User: How can a small protein hold on to a surface that mixes a β-strand, greasy side chains and charged residues? The target is TsaE, a tRNA threonylcarbamoyladenosine biosynthesis protein from Verrucomicrobiota.

The target sequence is: MDSIISASPEETERFGRRLGEKVRLQSVFALYGDLGAGKSTLACGIARGIGVREPVTSPTFTLVHEYRSGRLPLIHVDLYRLEGPREAEALHLEELWSEPAVLVIEWPEKMEDLLPPQTERWELLLLSEKERMIRPKGGPISRSGEAIL

The starting 75-residue minibinder is: MSFEELVREVERLRDAREPKKSGPWEIERKGNTLIIYVDDPEEAEELVEKFKDEPRVIGIMVRVGYLQITLYPPR

Modelled complex:
Amino acid sequence: MDSIISASPEETERFGRRLGEKVRLQSVFALYGDLGAGKSTLACGIARGIGVREPVTSPTFTLVHEYRSGRLPLIHVDLYRLEGPREAEALHLEELWSEPAVLVIEWPEKMEDLLPPQTERWELLLLSEKERMIRPKGGPISRSGEAIL
Amino acid sequence: MSFEELVREVERLRDAREPKKSGPWEIERKGNTLIIYVDDPEEAEELVEKFKDEPRVIGIMVRVGYLQITLYPPR
């Protein structure tokens, strides 16, 4: 089972670390959720699980940041400032999919149709001030009585 | 900011810096992208902070050993 409820940034980072410990070359993570849902914290956790040693912060203005200190190269992509896929195409972002690296993409909605087929989609949903649901996108929603898939 | 203005500003910043443990920035032009070879991550972050808010910058890519600043094409 790959879903969790996180009660803190530390729990979110710890979950990300577990994901990062399992990644392979060309693993692609797309992280969905509103501002403040913990996408950057989850991305930092994945980087830690790979063994990236330098601080991993995702300033919204650095579109792509490469890290090589861990066991695999990591490319952290934050699409927050892009307006849509035309800009992603102008930056040739889809060429990143063929690099021998792990990719972690925040705000993947900005280039949804350009994402590669191996993309693992994770969503972070606010449940309360402190709690987030972290689950595969489109997974079961048992708590609210909405559709369960 | 035009691409030529970007190049001139990067060259100005390069020429104004005191020598440190890293060498001078070399630059390379490729279409609407300026490639800046920077070994020191702190210097790379300074360049990011300088240009991140420029209206014509589509994005900045930070790689190990260099960064790329890409502008929208001219209209």

Expert: It has to satisfy backbone hydrogen bonds and cover nonpolar groups without stranding charges. At the start, binder Ile60, Val62 and Val64 pair through their backbone with target Val64 and Glu66. Nearby lie the target's Phe61 loop, its Arg81 loop and a helical stretch bearing Glu87 and Leu91. All structures and outcomes here come from modelling, and none has been checked by experiment.

User: What do L6F in the binder's first helix and Y72M in a loop do?

Expert: The pair is computed to be favorable and becomes the parent sequence. Binder Tyr72 hydrogen-bonds to target Glu87, whereas Met72 lies against both Glu87 and Arg86. Binder Pro73 also gains contacts with target Arg86 and Ala90. Flexible methionine may let the loop settle closer. Position 6 makes no lasting target contact, but its contribution cannot be separated.

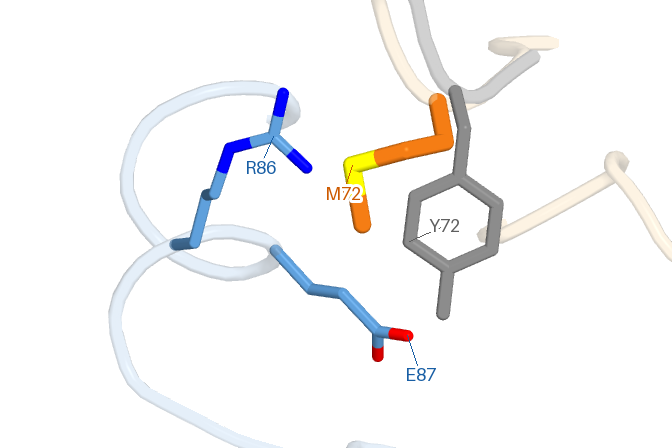
Y72M beside target Arg86 and Glu87, with the old side chain gray, the new one orange and target residues blue. These views use one predicted model apiece and draw its polar contacts as dashes; only those that persist from model to model count as bonds in the text.

User: What about K52A, I60F, M72L and P73Y together?

Expert: This design is computed to be unfavorable. Binder Phe60 adds contact with target Phe61, but Ala52 lacks the backbone hydrogen bond that Lys52 makes to target Arg81. Binder positions 72 and 73 also let go of the target, so the losses plausibly outweigh the gain.

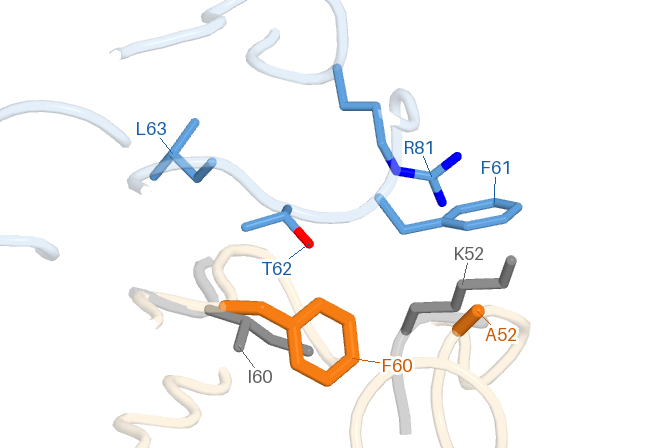
I60F and K52A with target Phe61, Thr62, Leu63 and Arg81.

User: And I60E with V62N, both in the binder's third strand?

Expert: They are computed to be strongly unfavorable, and no reliable bound arrangement emerges. In the parent, these residues pair with the target backbone and rest on target Thr62 and His65. Glutamate and asparagine are more polar and less suited to strands than isoleucine and valine, which may undermine the pairing.

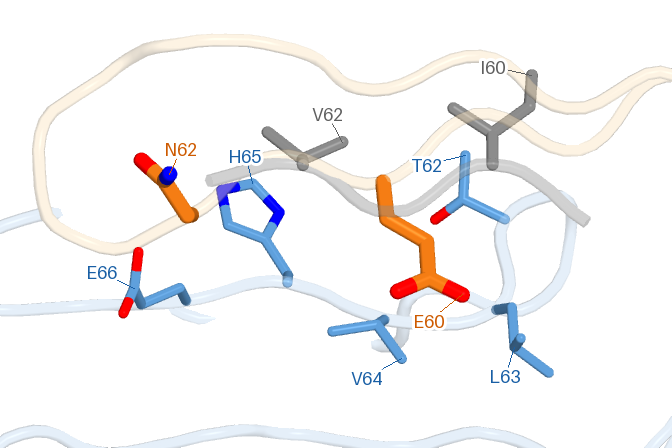
I60E and V62N overlaid on the parent's pose, with target Thr62, Val64, His65 and Glu66.

User: How do I58W and R63Y fare?

Expert: The computed effect is unfavorable. Binder Tyr63 reaches target Val64 and Leu96 but gives up arginine's salt bridges to Glu66 and Glu99. Binder Trp58 trades target Glu87 for Ala90, and binder Met72 loses its contacts. Either substitution could be responsible.

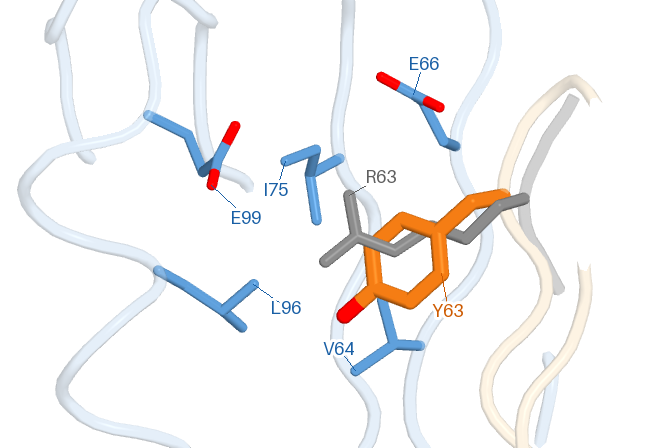
R63Y among target Val64, Glu66, Ile75, Leu96 and Glu99.

User: What happens with M72V and R75K?

Expert: These too are computed to be unfavorable. Neither new residue keeps a steady hold on the target, and binder Pro73 loses its hydrogen bond to target Arg86. Since binder Arg75 only grazes the target in the parent, valine's short reach seems the likelier cause.

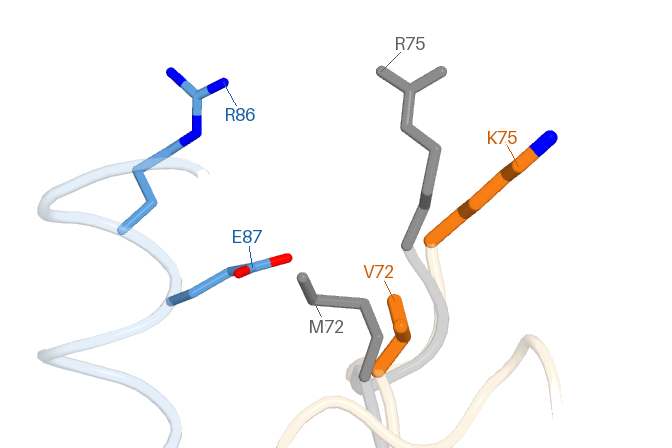
M72V and R75K near target Arg86 and Glu87.

User: What does V64P do, just past the binder's third strand?

Expert: On its own, it is computed to be strongly unfavorable. Proline still touches target Glu66 and Arg68, but the backbone hydrogen bond to Glu66 disappears. Proline has no amide hydrogen and restricts the backbone, so it probably disrupts the end of the strand pairing.

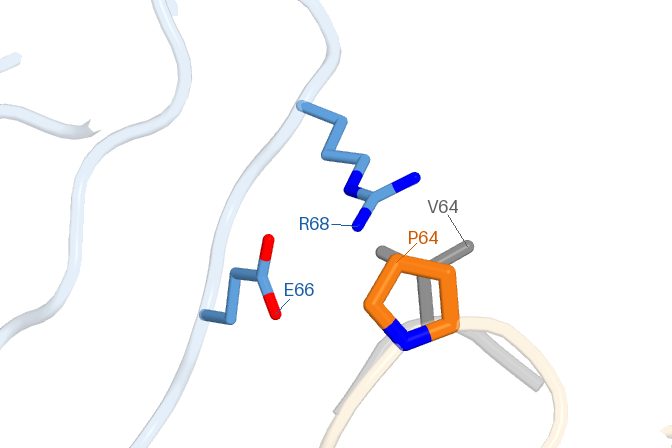
V64P next to target Glu66 and Arg68.

User: And V62Y in that strand?

Expert: It is computed to be neutral, so the parent stays. Like valine, tyrosine rests on target His65 and keeps the backbone bonds to target Val64 and Glu66. There seems to be room for a ring, but no reward. Binder Met61 loses touch with target Leu63 here, suggesting that this contact matters little.

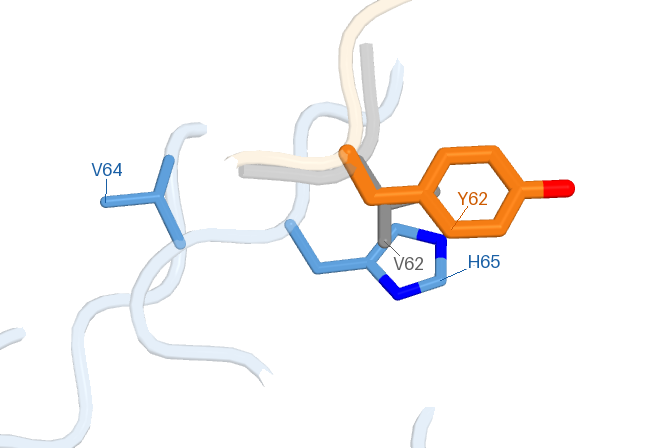
V62Y beside target Val64 and His65.

User: What about V57A, in the loop before that strand?

Expert: This substitution is computed to be favorable and joins the parent sequence. Binder Val57 has no stable target contact, but Ala57 hydrogen-bonds through its backbone to target Arg81. Binder Glu54 and Arg75 gain hydrogen bonds to Arg81 too, while Met72 shifts from target Arg86 toward Leu91. Removing a branched side chain apparently lets the loop close around that arginine.

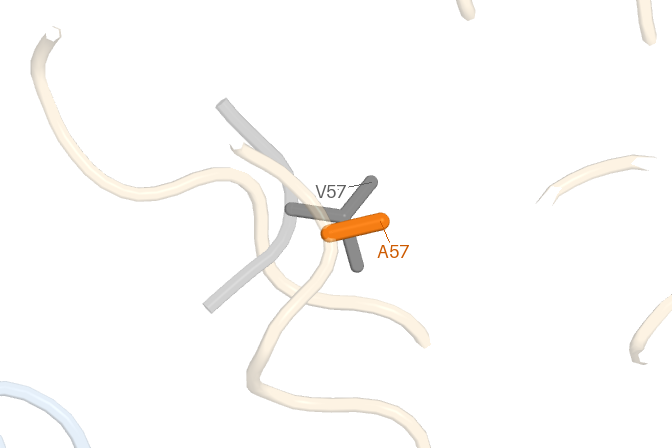
V57A, with no target residue near enough to be drawn.

User: What comes of F6L, E54Q, V64I and M72R?

Expert: The combination is computed to be strongly unfavorable. Binder Gln54 and Ile64 preserve the old contacts, and position 6 stays off the interface. Binder Arg72 forms salt bridges with target Glu83 and Glu87, but leaves Ala90 and Leu91 and sits near the like charge of Arg81. Binder Arg75 loses its bonds to Arg81 and Glu87, so the two binder arginines may be competing for one site.

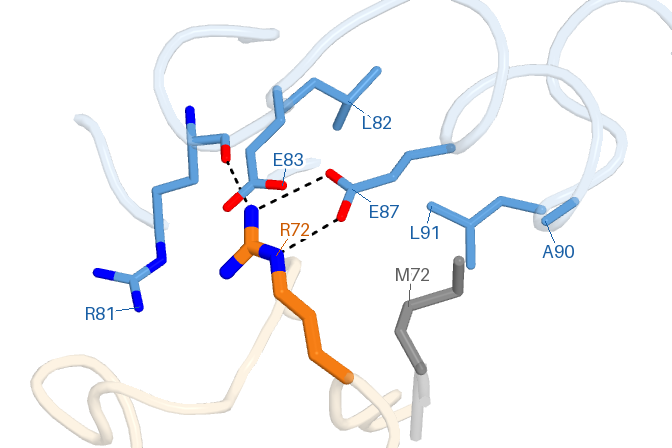
M72R with target Arg81, Glu83, Glu87, Ala90 and Leu91.

User: And M72R paired with A57V?

Expert: That pairing is computed to be unfavorable. Binder Arg72 again swaps nonpolar contacts for salt bridges to target Glu83 and Glu87. With valine restored, binder positions 54, 57 and 75 lose their hydrogen bonds to target Arg81. This mirrors V57A, so arginine cannot be assigned the blame alone.

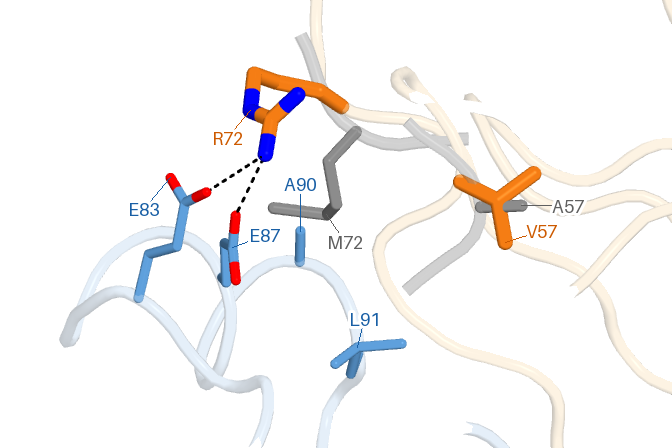
M72R and A57V with target Glu83, Glu87, Ala90 and Leu91.

User: How about K21Y, W25Y, D53W and R63W?

Expert: Together they are computed to be favorable, and all four enter the parent sequence. Binder Trp63 gives up the salt bridges to target Glu66 and Glu99 and spreads over target Val64, Glu66, Ile75 and Leu96. Binder Trp53 meets target Phe61, where aspartate makes no steady contact. Positions 21 and 25 remain off the interface. Covering more nonpolar surface is a plausible explanation, though no substitution is isolated.

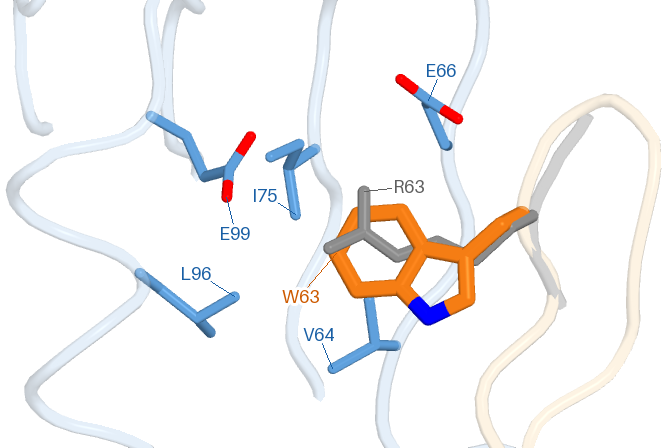
R63W among target Val64, Glu66, Ile75, Leu96 and Glu99.

User: What follows from V48S, P55Q, I60N and R75Y?

Expert: The set is computed to be strongly unfavorable, with no dependable docked structure. Binder Val48 and Pro55 only brush the target in the parent, but Ile60 sits in the paired strand and Arg75 bridges target Glu83 and Glu87. Changing those two could be costly, as could disturbing the binder's own fold.

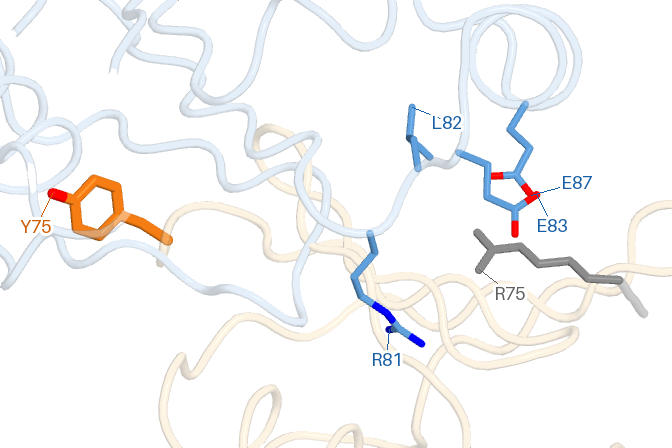
R75Y overlaid on the parent's pose, with target Arg81, Leu82, Glu83 and Glu87.

User: And R75Y with I60M?

Expert: Here the computed result is unfavorable. Binder Met60 keeps the backbone pairing but loses isoleucine's contact with target Thr62. Binder Tyr75 merely skims target Arg86, giving up both salt bridges and the hydrogen bond to Arg81. An uncharged ring seems a poor match for that acidic spot.

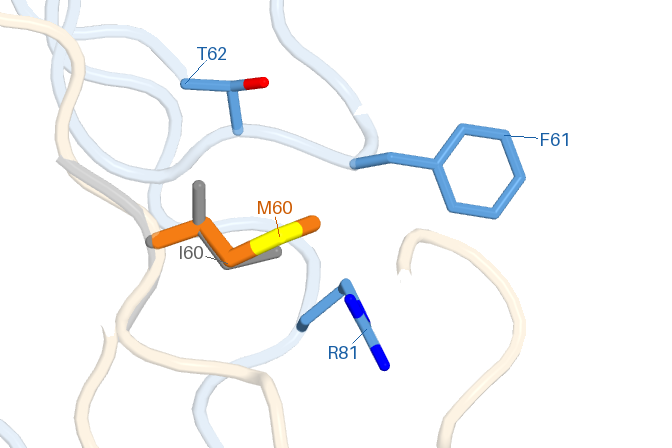
I60M near target Phe61, Thr62 and Arg81.

User: What do P55Y and W63H do?

Expert: They are computed to be strongly unfavorable, and the model cannot place the binder with confidence. Histidine, smaller and more polar than tryptophan, would probably cover target Val64, Ile75 and Leu96 less well. Losing binder Pro55 might also loosen the loop beside target Arg81.

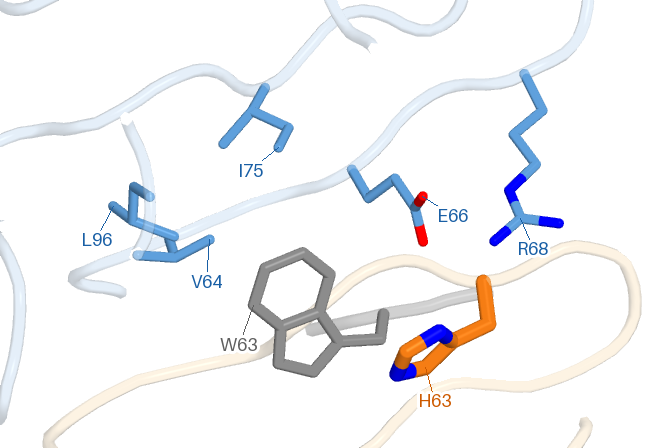
W63H overlaid on the parent's pose, with target Val64, Glu66, Arg68, Ile75 and Leu96.

User: What about K52R, in that same binder loop?

Expert: Its computed effect is negligible, and the parent keeps lysine. Arginine retains the contact with target Phe61 and the backbone bond to Arg81, adding a touch on target Pro59. Either long, basic side chain appears to serve.

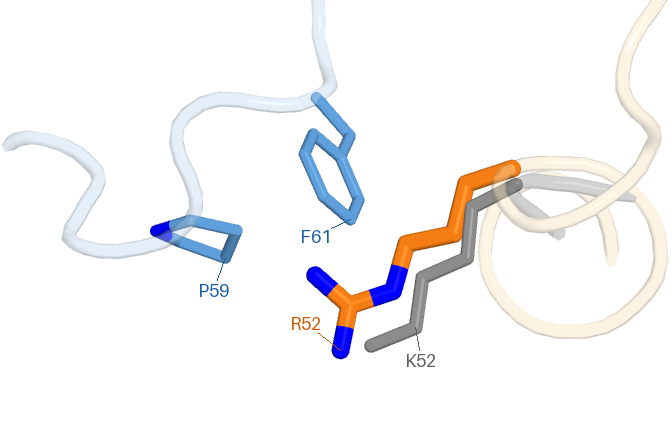
K52R beside target Pro59 and Phe61.

User: And G59A, in the binder's third strand?

Expert: Adding this one methyl group is computed to be strongly unfavorable. Binder Gly59 hardly touches target Leu63 and Leu91. Alanine presses against Leu91, while binder Lys52, Glu54 and Ala57 all lose their backbone bonds to target Arg81. Glycine probably provides the clearance or backbone geometry that positions the preceding loop.

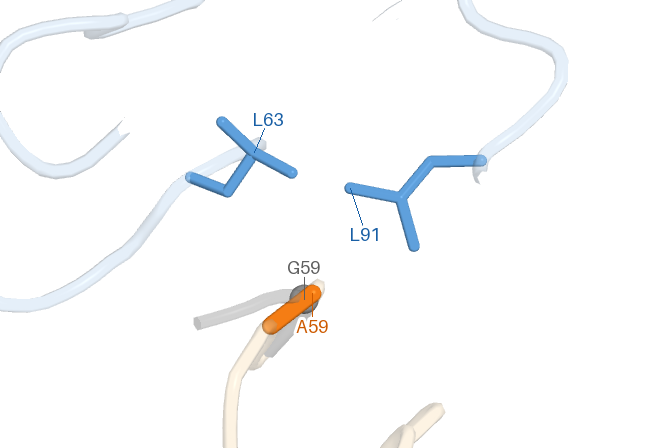
G59A near target Leu63 and Leu91.

User: Which design comes out best overall?

Expert: The one carrying L6F, K21Y, W25Y, D53W, V57A, R63W and Y72M. It is computed to be far more favorable than the start, with a confidently predicted interface.

Its sequence is: MSFEEFVREVERLRDAREPKYSGPYEIERKGNTLIIYVDDPEEAEELVEKFKWEPRAIGIMVWVGYLQITLMPPR

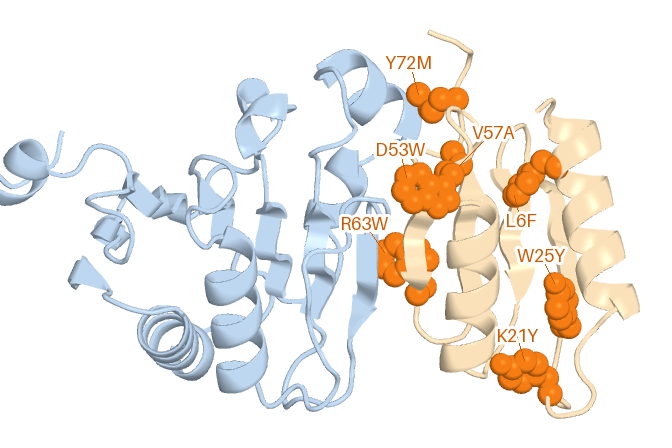
The final complex, with the target pale blue, the binder pale orange and side chains that differ from the start as orange spheres.

User: So what does this target want from a binder?

Expert: The predictions favor a binder strand that pairs with target Leu63, Val64 and Glu66, using isoleucine at binder position 60, valine or tyrosine at 62, and valine at 64. They also favor a loop whose backbone engages target Arg81, with alanine at binder position 57, glycine at 59, and lysine or arginine at 52. Single substitutions support the choices at 52, 57, 59, 62 and 64.

The rest comes from combined changes and is less certain. The preferred designs set binder Trp63 over target Val64, Ile75 and Leu96, Trp53 against Phe61, Met72 against Glu87 and Leu91, and Arg75 by Glu83 and Glu87.

On the binder, the predictions argue against proline at 64 and even a methyl group at 59. More tentatively, they disfavor polar residues at 60 and a second arginine at 72, where new salt bridges come at the expense of existing contacts.